Mutating a minibinder against a DUF2249 domain-containing protein

Target sequence: MTDIAETRPHIDVRLIPPPERHPRIFGMLHALPPGAAMLITSDHDPRPLQYHLQSNFSGLFGWEYLEQGPEVWRVAIERLNAAAAVGADTGSNCGCGCGGAH

Starting binder sequence: SNEDDEEVERLIREYERIRRAVNERKKRDPNSPEFKKFLRKALDSLEEIMEKLTRIIRRSKSEKAKELLDLAEFLYYFARQLLKQ

Predicted starting complex, target first:
């Protein structure tokens, strides 16, 4: 944690048009080196993304809440020692957004 | 406002209809031209839902609308990925 303040990529989804949010998030996840993390800031708990990562990439990404609302939610997503993020998030049986959150 | 709350509830029902149909049809025939046509229509509907929710959030900061917007954004992304298959 202490060595990442200058180099952690950050997406504040509140500043991004809705259809562009997830393409940007996954683009950045693809670019993370092993052991590196990215930050997401949102006005809401990003549960659909969390479920997607846990369901389709079990053990490949760490998820840590840094701020838990009610107005601002902040999450760190760490790429663990795996490269599967590129292949698995391209449309497999991700029930996350469409089914898992509801 | 009461009108915004009623609109969010209507949008929730519309979202749920789309979500269920995407999941059900994906199980039956995920690569058919008919499913791809359905997905293109679903994307159009989700774009409308996201636009309406964005306006509601600007007016009222509805927590339900924020949650539904996140869900719709993810379903939109998911449907786009299914079209690429």
């Amino acid at each position: 944690m202490t060595d990442i303040a200058e180099t952690r990529p950050h997406i504040d989804v509140r500043l991004i048009p809705p259809p562009e949010r997830h393409p940007r998030i996954f683009g950045m996840l693809h670019a993370l080196p092993p052991g590196a993390a990215m930050l997401i800031t949102s006005d809401h708990d990003p549960r659909p993304l969390q479920y997607h990562l846990q369901s389709n990439f079990s053990g490949l990404f760490g998820w840590e809440y840094l701020e838990q609302g009610p107005e601002v939610w902040r999450v760190a997503i760490e790429r663990l020692n795996a490269a599967a993020a590129v292949g698995a998030d391209t449309g497999s049986n991700c029930g996350c957004g469409c089914g898992g959150a509801h | 406002s009461n009108e915004d709350d009623e609109e969010v509830e209507r949008l929730i029902r519309e979202y749920e209809r789309i979500r269920r149909a995407v999941n059900e049809r994906k199980k039956r025939d995920p690569n058919s031209p008919e499913f791809k046509k359905f997905l293109r229509k679903a994307l159009d509907s989700l774009e409308e839902i996201m636009e309406k929710l964005t306006r509601i959030i600007r007016r009222s900061k509805s927590e339900k609308a924020k949650e539904l917007l996140d869900l719709a954004e993810f379903l939109y992304y998911f449907a786009r990925q299914l079209l690429k298959q």

All structures and binding effects here are computed, and only experiments could confirm them.

Step 1. Mutating the binder's Leu71 to Val and Tyr77 to Met is predicted to be strongly deleterious. In the starting design, both sit on helix 3: Leu71 grazes the target's Pro48, while Tyr77 lies against its His22, Pro23 and Phe26. The variant has no dependable placement on the target. Losing an aromatic ring from that patch is a plausible cause, though valine, a poorer helix former than leucine, may contribute.

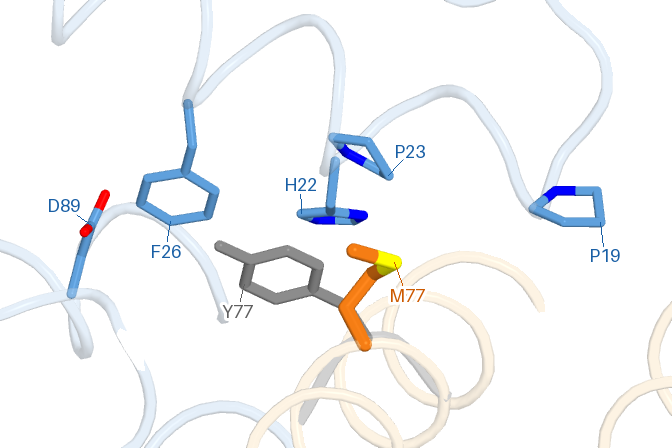
Tyr77 to Met, overlaid on the earlier pose near target His22, Pro23 and Phe26, with the old side chain gray, the new one orange and target residues blue. Dashes in these pictures mark polar contacts in a single prediction; the discussion ignores those that don't recur across predictions.

Step 2. With Lys26 to Ser and Phe78 to Tyr, the binder ranks far lower. Lys26, on helix 1, only brushes the target's Ser92 and Cys94, and Phe78, on helix 3, rests on that same cysteine. The mutant's binding mode is uncertain, and these sparse contacts do not explain so large a drop.

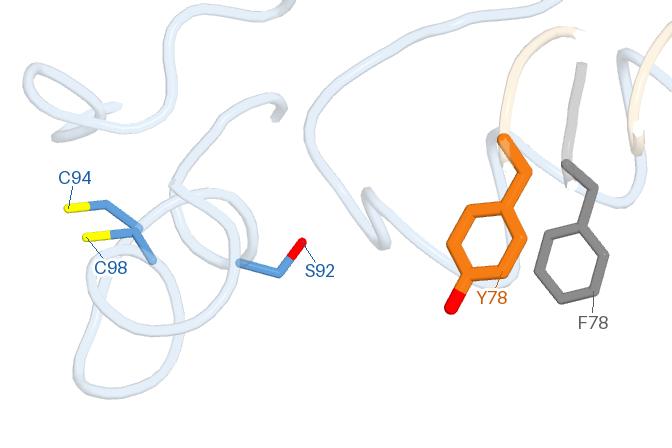
Phe78 to Tyr, with target Ser92, Cys94 and Cys98.

Step 3. Glu67 to Asp is expected to reduce affinity. The glutamate, on binder helix 3, makes only glancing contact with the target's His44, yet with aspartate the model no longer settles on a complex. Since the charge is unchanged, shorter reach or lower helix propensity may be responsible.

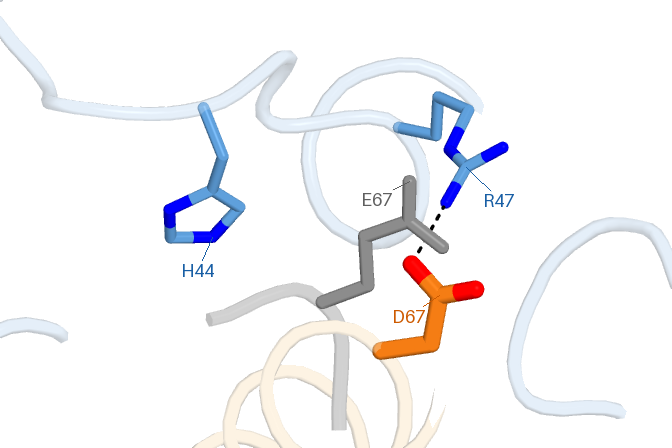
Glu67 to Asp, with target His44 and Arg47.

Step 4. Changing Asp70 to Gln is predicted to impair binding severely. The aspartate sits on helix 3 against the target's Pro48, and the glutamine variant cannot be placed reliably. Glutamine is longer and still polar but has no charge, which suggests that the carboxylate matters.

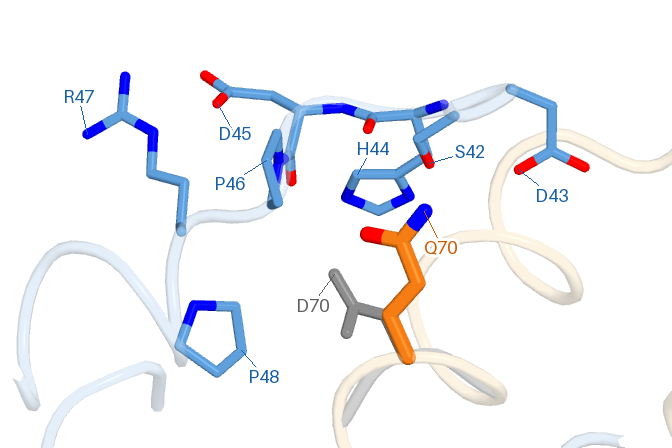
Asp70 to Gln, overlaid on the earlier pose beside target residues Ser42 to Pro48.

Step 5. Asp70 to Tyr also ranks far lower than the starting design. An aromatic ring could in principle stack on the target's Pro48, where the aspartate rests, but no well-defined complex emerges. The missing charge, the added bulk or both may be the reason.

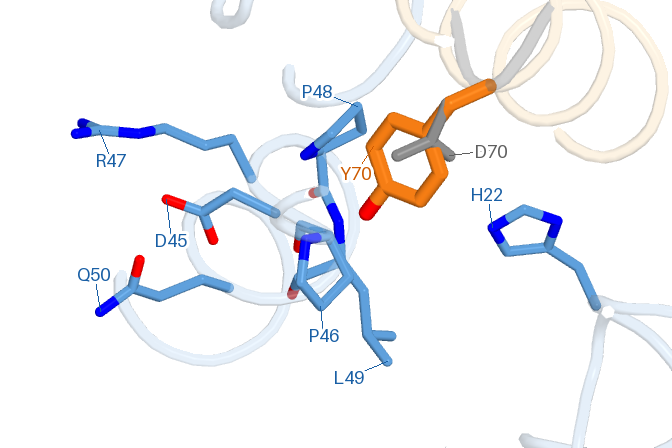
Asp70 to Tyr, overlaid on the earlier pose near target His22, Arg47 and Pro48.

Step 6. The Leu69 to Phe mutation is predicted to be highly damaging. Leucine gives helix 3 a nonpolar contact with the target's Pro18, whereas phenylalanine leaves the docking unresolved. Hydrophobicity alone seems insufficient, and a large, rigid ring may not fit here.

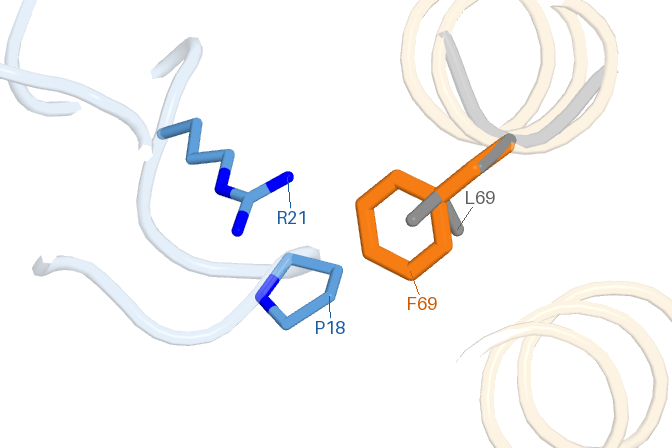
Leu69 to Phe, overlaid on the earlier pose beside target Pro18 and Arg21.

Step 7. Asn23 to Ile is predicted to be neutral. Neither side chain at this helix 1 position keeps a lasting contact with the target, which probably explains why the polar-to-nonpolar swap matters so little. The starting design remains the best design so far.

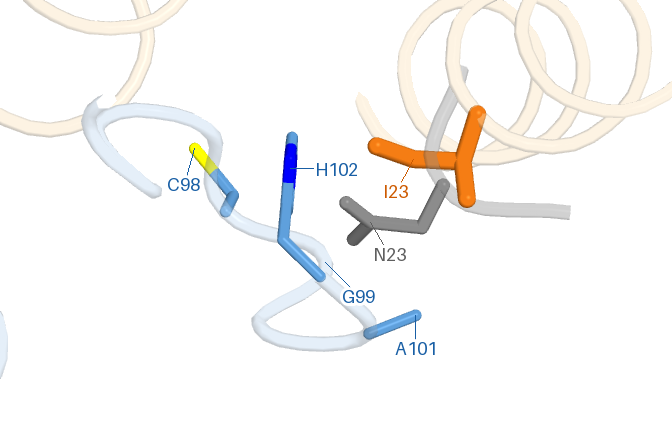
Asn23 to Ile, with target Cys98, Gly99, Ala101 and His102.

Step 8. Replacing Glu73 with Gly is expected to reduce affinity sharply. From helix 3, the glutamate lies against the target's Pro18 and Arg21 and forms a salt bridge with the arginine. The glycine variant finds no clear position, plausibly because it removes that charge pair and also loosens the helix.

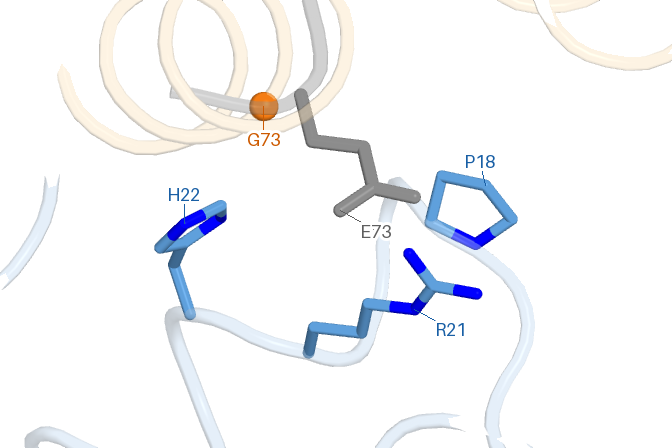
Glu73 to Gly, with target Pro18, Arg21 and His22.

Step 9. Together, Leu71 to Lys and Phe78 to Met are predicted to be strongly beneficial. The binder shifts on the target, and Met78 meets the target's His52, where Phe78 had contacted its Cys94. Lys71 skims target Pro48 much as leucine did. A flexible methionine may suit the histidine's surface, and lysine may suit a position at the rim, but their contributions cannot be separated. Both are carried forward in the best design so far.

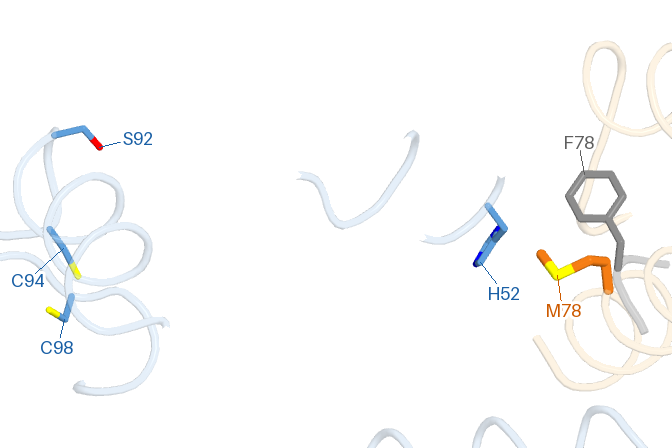
Phe78 to Met, with target His52, Ser92, Cys94 and Cys98.

Step 10. Tyr77 to Arg ranks far below the best design so far. Tyrosine covers the target's His22, Pro23 and Phe26, and with arginine the complex becomes ill defined. As with methionine in step 1, a flexible chain replaces the ring, suggesting that this ring-rich patch prefers an aromatic partner.

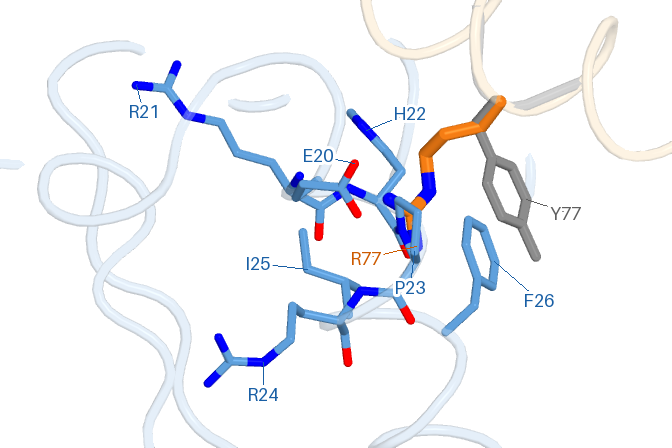
Tyr77 to Arg, overlaid on the earlier pose beside target residues Glu20 to Phe26.

Step 11. Asp70 to His is predicted to be very deleterious. In the best design so far, Asp70 hydrogen bonds to the target's His44 and lies against both that residue and Pro48. Histidine still touches target His44 but loses the hydrogen bond and the proline contact, further evidence that this site favors an acid.

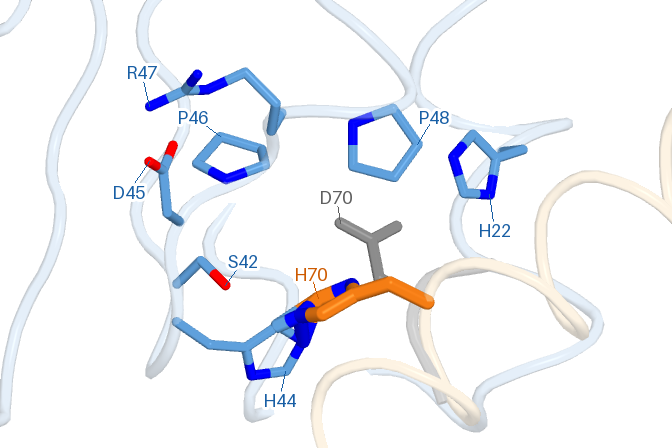
Asp70 to His, with target His44, Pro46, Arg47 and Pro48.

Step 12. Mutating Tyr76 to Val is predicted to impair binding. The tyrosine, on helix 3, leans on the target's Pro19, while valine makes no persistent contact. Aromatic faces pair well with proline rings, and valine is probably too short to reach.

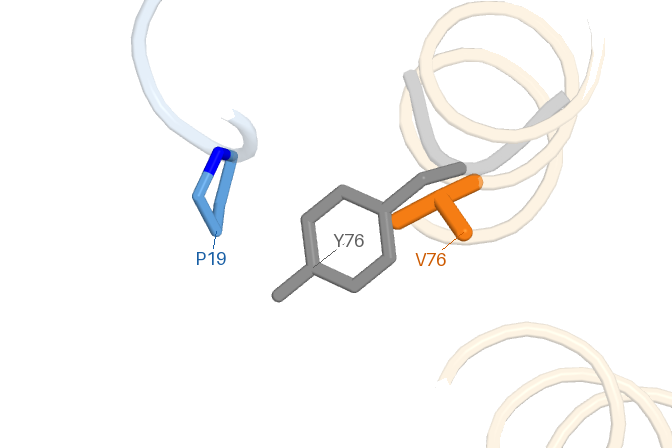
Tyr76 to Val, with target Pro19.

Step 13. Phe74 to Ile is expected to enhance affinity. The phenylalanine on helix 3 contacts the target's His22, Phe26, Pro48 and His52, and isoleucine trades Phe26 for Leu49 while keeping the others. The binder's Glu67 and Lys71 now rest against target Pro48, and its Glu73 gains a hydrogen bond to target His22. The smaller side chain may let the helix sit closer in this setting. Ile74 joins the best design so far.

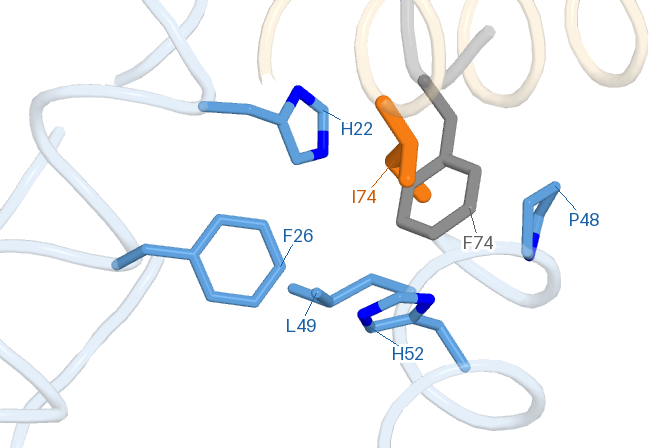
Phe74 to Ile, with target His22, Phe26, Pro48, Leu49 and His52.

Step 14. The combination of Met50 to Leu and Lys71 to Arg ranks lower. Met50 reaches from helix 2 to the target's Pro18 and Pro19, but leucine touches only Pro19. Arg71 keeps the lysine's charge and its contact with target Pro48. The lost proline contact is the more obvious explanation, although neither mutation is tested alone.

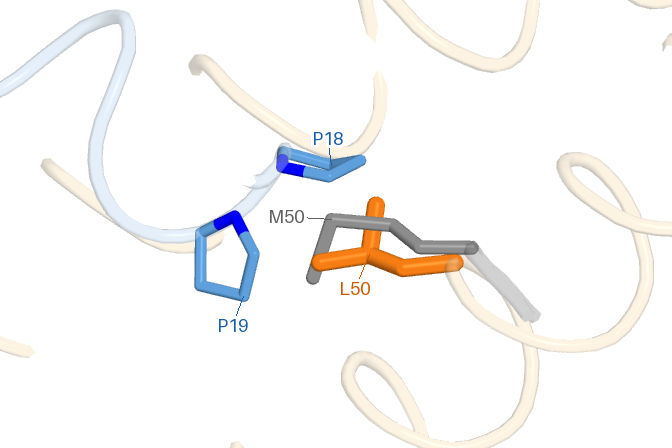
Met50 to Leu, with target Pro18 and Pro19.

Step 15. Asp70 to Glu is predicted to be advantageous. Glutamate retains the hydrogen bond to the target's His44 and the contacts with His44 and Pro48, then adds contact with Pro46 and a hydrogen bond to the Leu49 backbone. The binder's Lys66 gains a hydrogen bond to the backbone of target Asp43, while its Glu73 loses the one to target His22. The extra methylene apparently extends the carboxylate's reach, and since glutamine fared badly in step 4, length alone seems insufficient. Glu70 is kept in the best design so far.

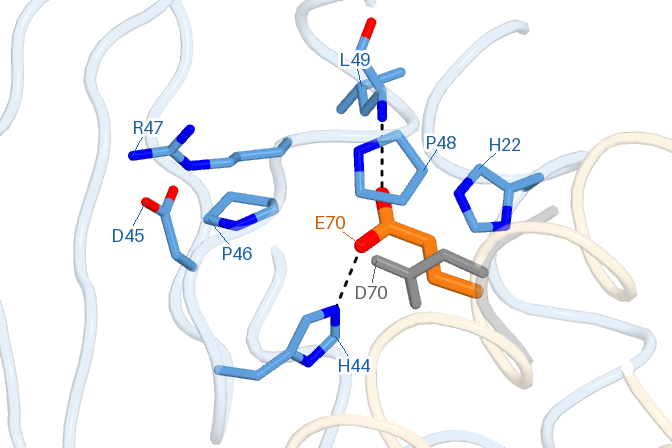
Glu70 replacing Asp70, with target His44, Pro46, Pro48 and Leu49.

Step 16. Introducing Glu70 to Lys with Glu73 to Ala is predicted to be severely damaging. Glu70 hydrogen bonds to the target's His44 and Leu49 backbone, and Glu73 pairs with its Arg21 while touching Pro18 and His22. Without these acids, the binder has no trustworthy orientation. Earlier mutations at each position suggest that either loss could be costly.

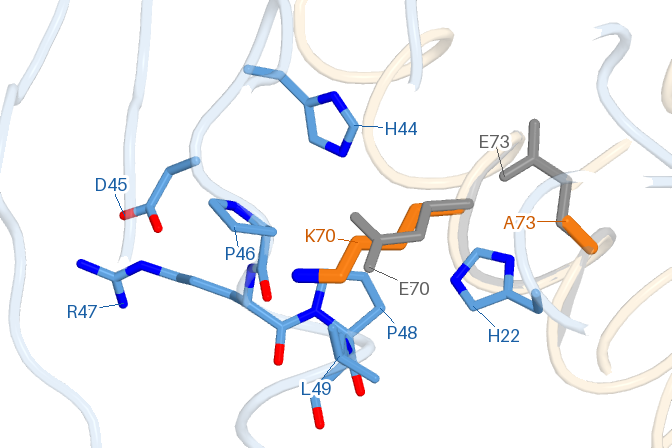
Glu70 to Lys and Glu73 to Ala, overlaid on the earlier pose near target His22, His44, Pro48 and Leu49.

Step 17. Tyr77 to Phe is predicted to be tolerated, with about the same rank. Phenylalanine covers the target's His22, Pro23 and Phe26 just as tyrosine does, implying that the ring matters and the hydroxyl is dispensable. The best design so far keeps Tyr77.

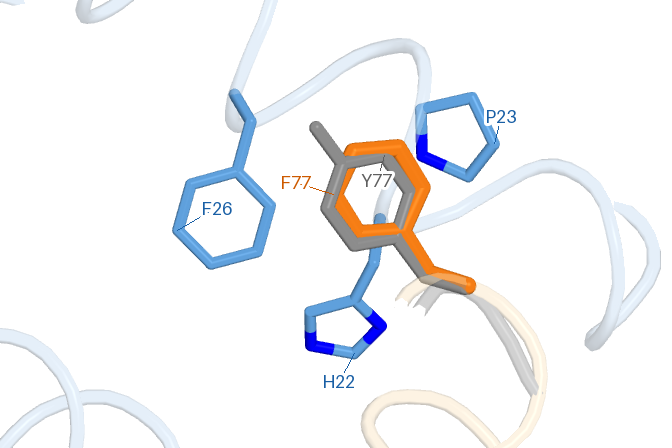
Tyr77 to Phe, with the old binder overlaid on the new pose beside target His22, Pro23 and Phe26.

Step 18. Leu69 to Arg paired with Ile74 to Ser is expected to reduce affinity greatly. Leu69 contacts the target's Pro18, and Ile74 nestles among its His22, Pro48, Leu49 and His52. The variant's placement is unreliable. Both mutations put polar groups where nonpolar side chains met the target, so either or both could account for the drop.

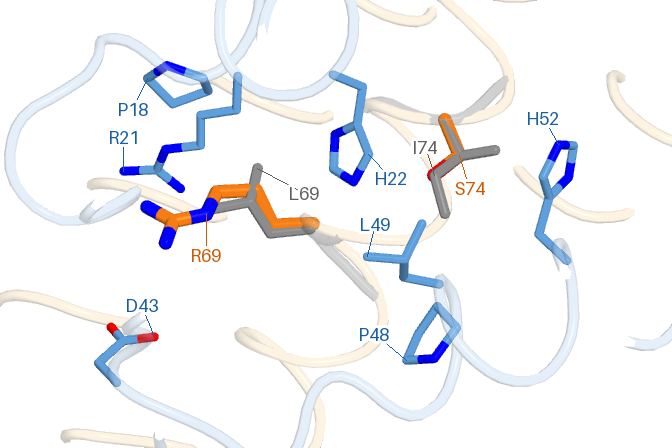
Ile74 to Ser and Leu69 to Arg, overlaid on the earlier pose near target Pro18, Arg21, His22, Pro48, Leu49 and His52.

Step 19. Ile74 to Phe with Tyr76 to Phe is predicted to be neutral overall. Phe76 preserves the contact with the target's Pro19. As the binder shifts, Phe74 keeps target His22 and His52 and picks up Phe26, but gives up Pro48 and Leu49. The binder's Lys71 reaches target His102, while its Glu73 and Met78 lose contact with target His22 and His52, respectively. Isoleucine's earlier advantage may depend on its surroundings, or the two mutations may offset each other. Neither is kept.

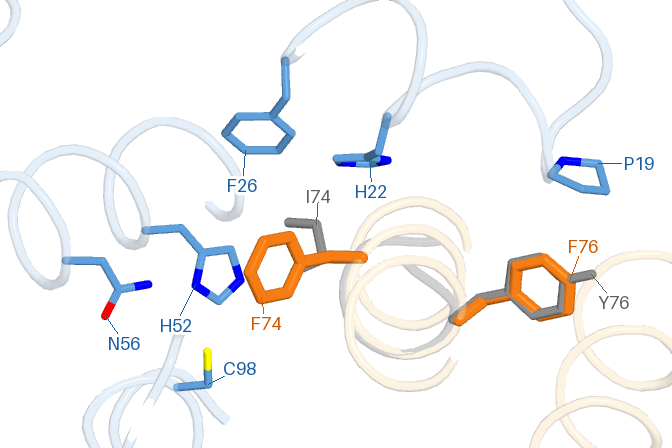
Ile74 to Phe and Tyr76 to Phe, with the old binder overlaid on the new pose near target Pro19, His22, Phe26 and His52.

The best design overall comes from step 15 and ranks far higher than the start, with a well-defined predicted interface. It carries Asp70 to Glu, Leu71 to Lys, Phe74 to Ile and Phe78 to Met.

Final binder sequence: SNEDDEEVERLIREYERIRRAVNERKKRDPNSPEFKKFLRKALDSLEEIMEKLTRIIRRSKSEKAKELLEKAEILYYMARQLLKQ

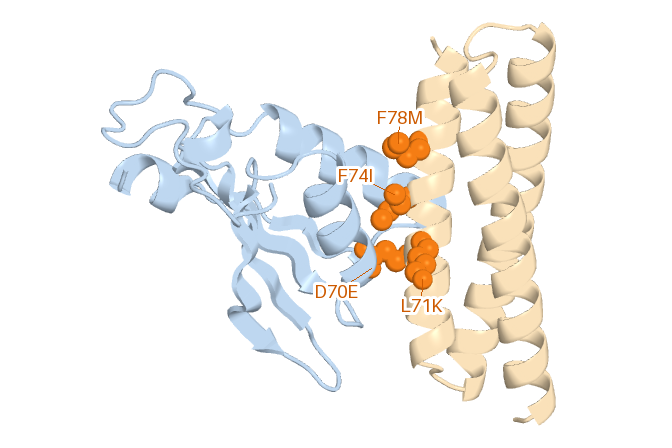
The final complex, with the target pale blue, the binder pale orange and the side chains that differ from the start as orange spheres.

For this target, the predictions favor an interface carried by binder helix 3, with two acids among nonpolar side chains. Position 70 does best as glutamate, bonding to the target's His44 and Leu49 backbone, and Glu73 pairs with target Arg21. Position 74 suits a hydrophobic side chain, with isoleucine reaching target His22, Pro48, Leu49 and His52, though phenylalanine can be comparable. Position 77 needs an aromatic ring over target His22, Pro23 and Phe26.

Around this core, the predictions favor Met50, Leu69 and an aromatic residue at 76 to cover the target's Pro18 and Pro19, with Lys66 and Glu67 beside its Asp43 to Pro48 stretch. Lys71 and Met78 are supported only as a pair. The changes to avoid, by these calculations, are removing either central acid, losing the rings at 76 or 77, enlarging Leu69, shortening Glu67, and making 69 and 74 polar together.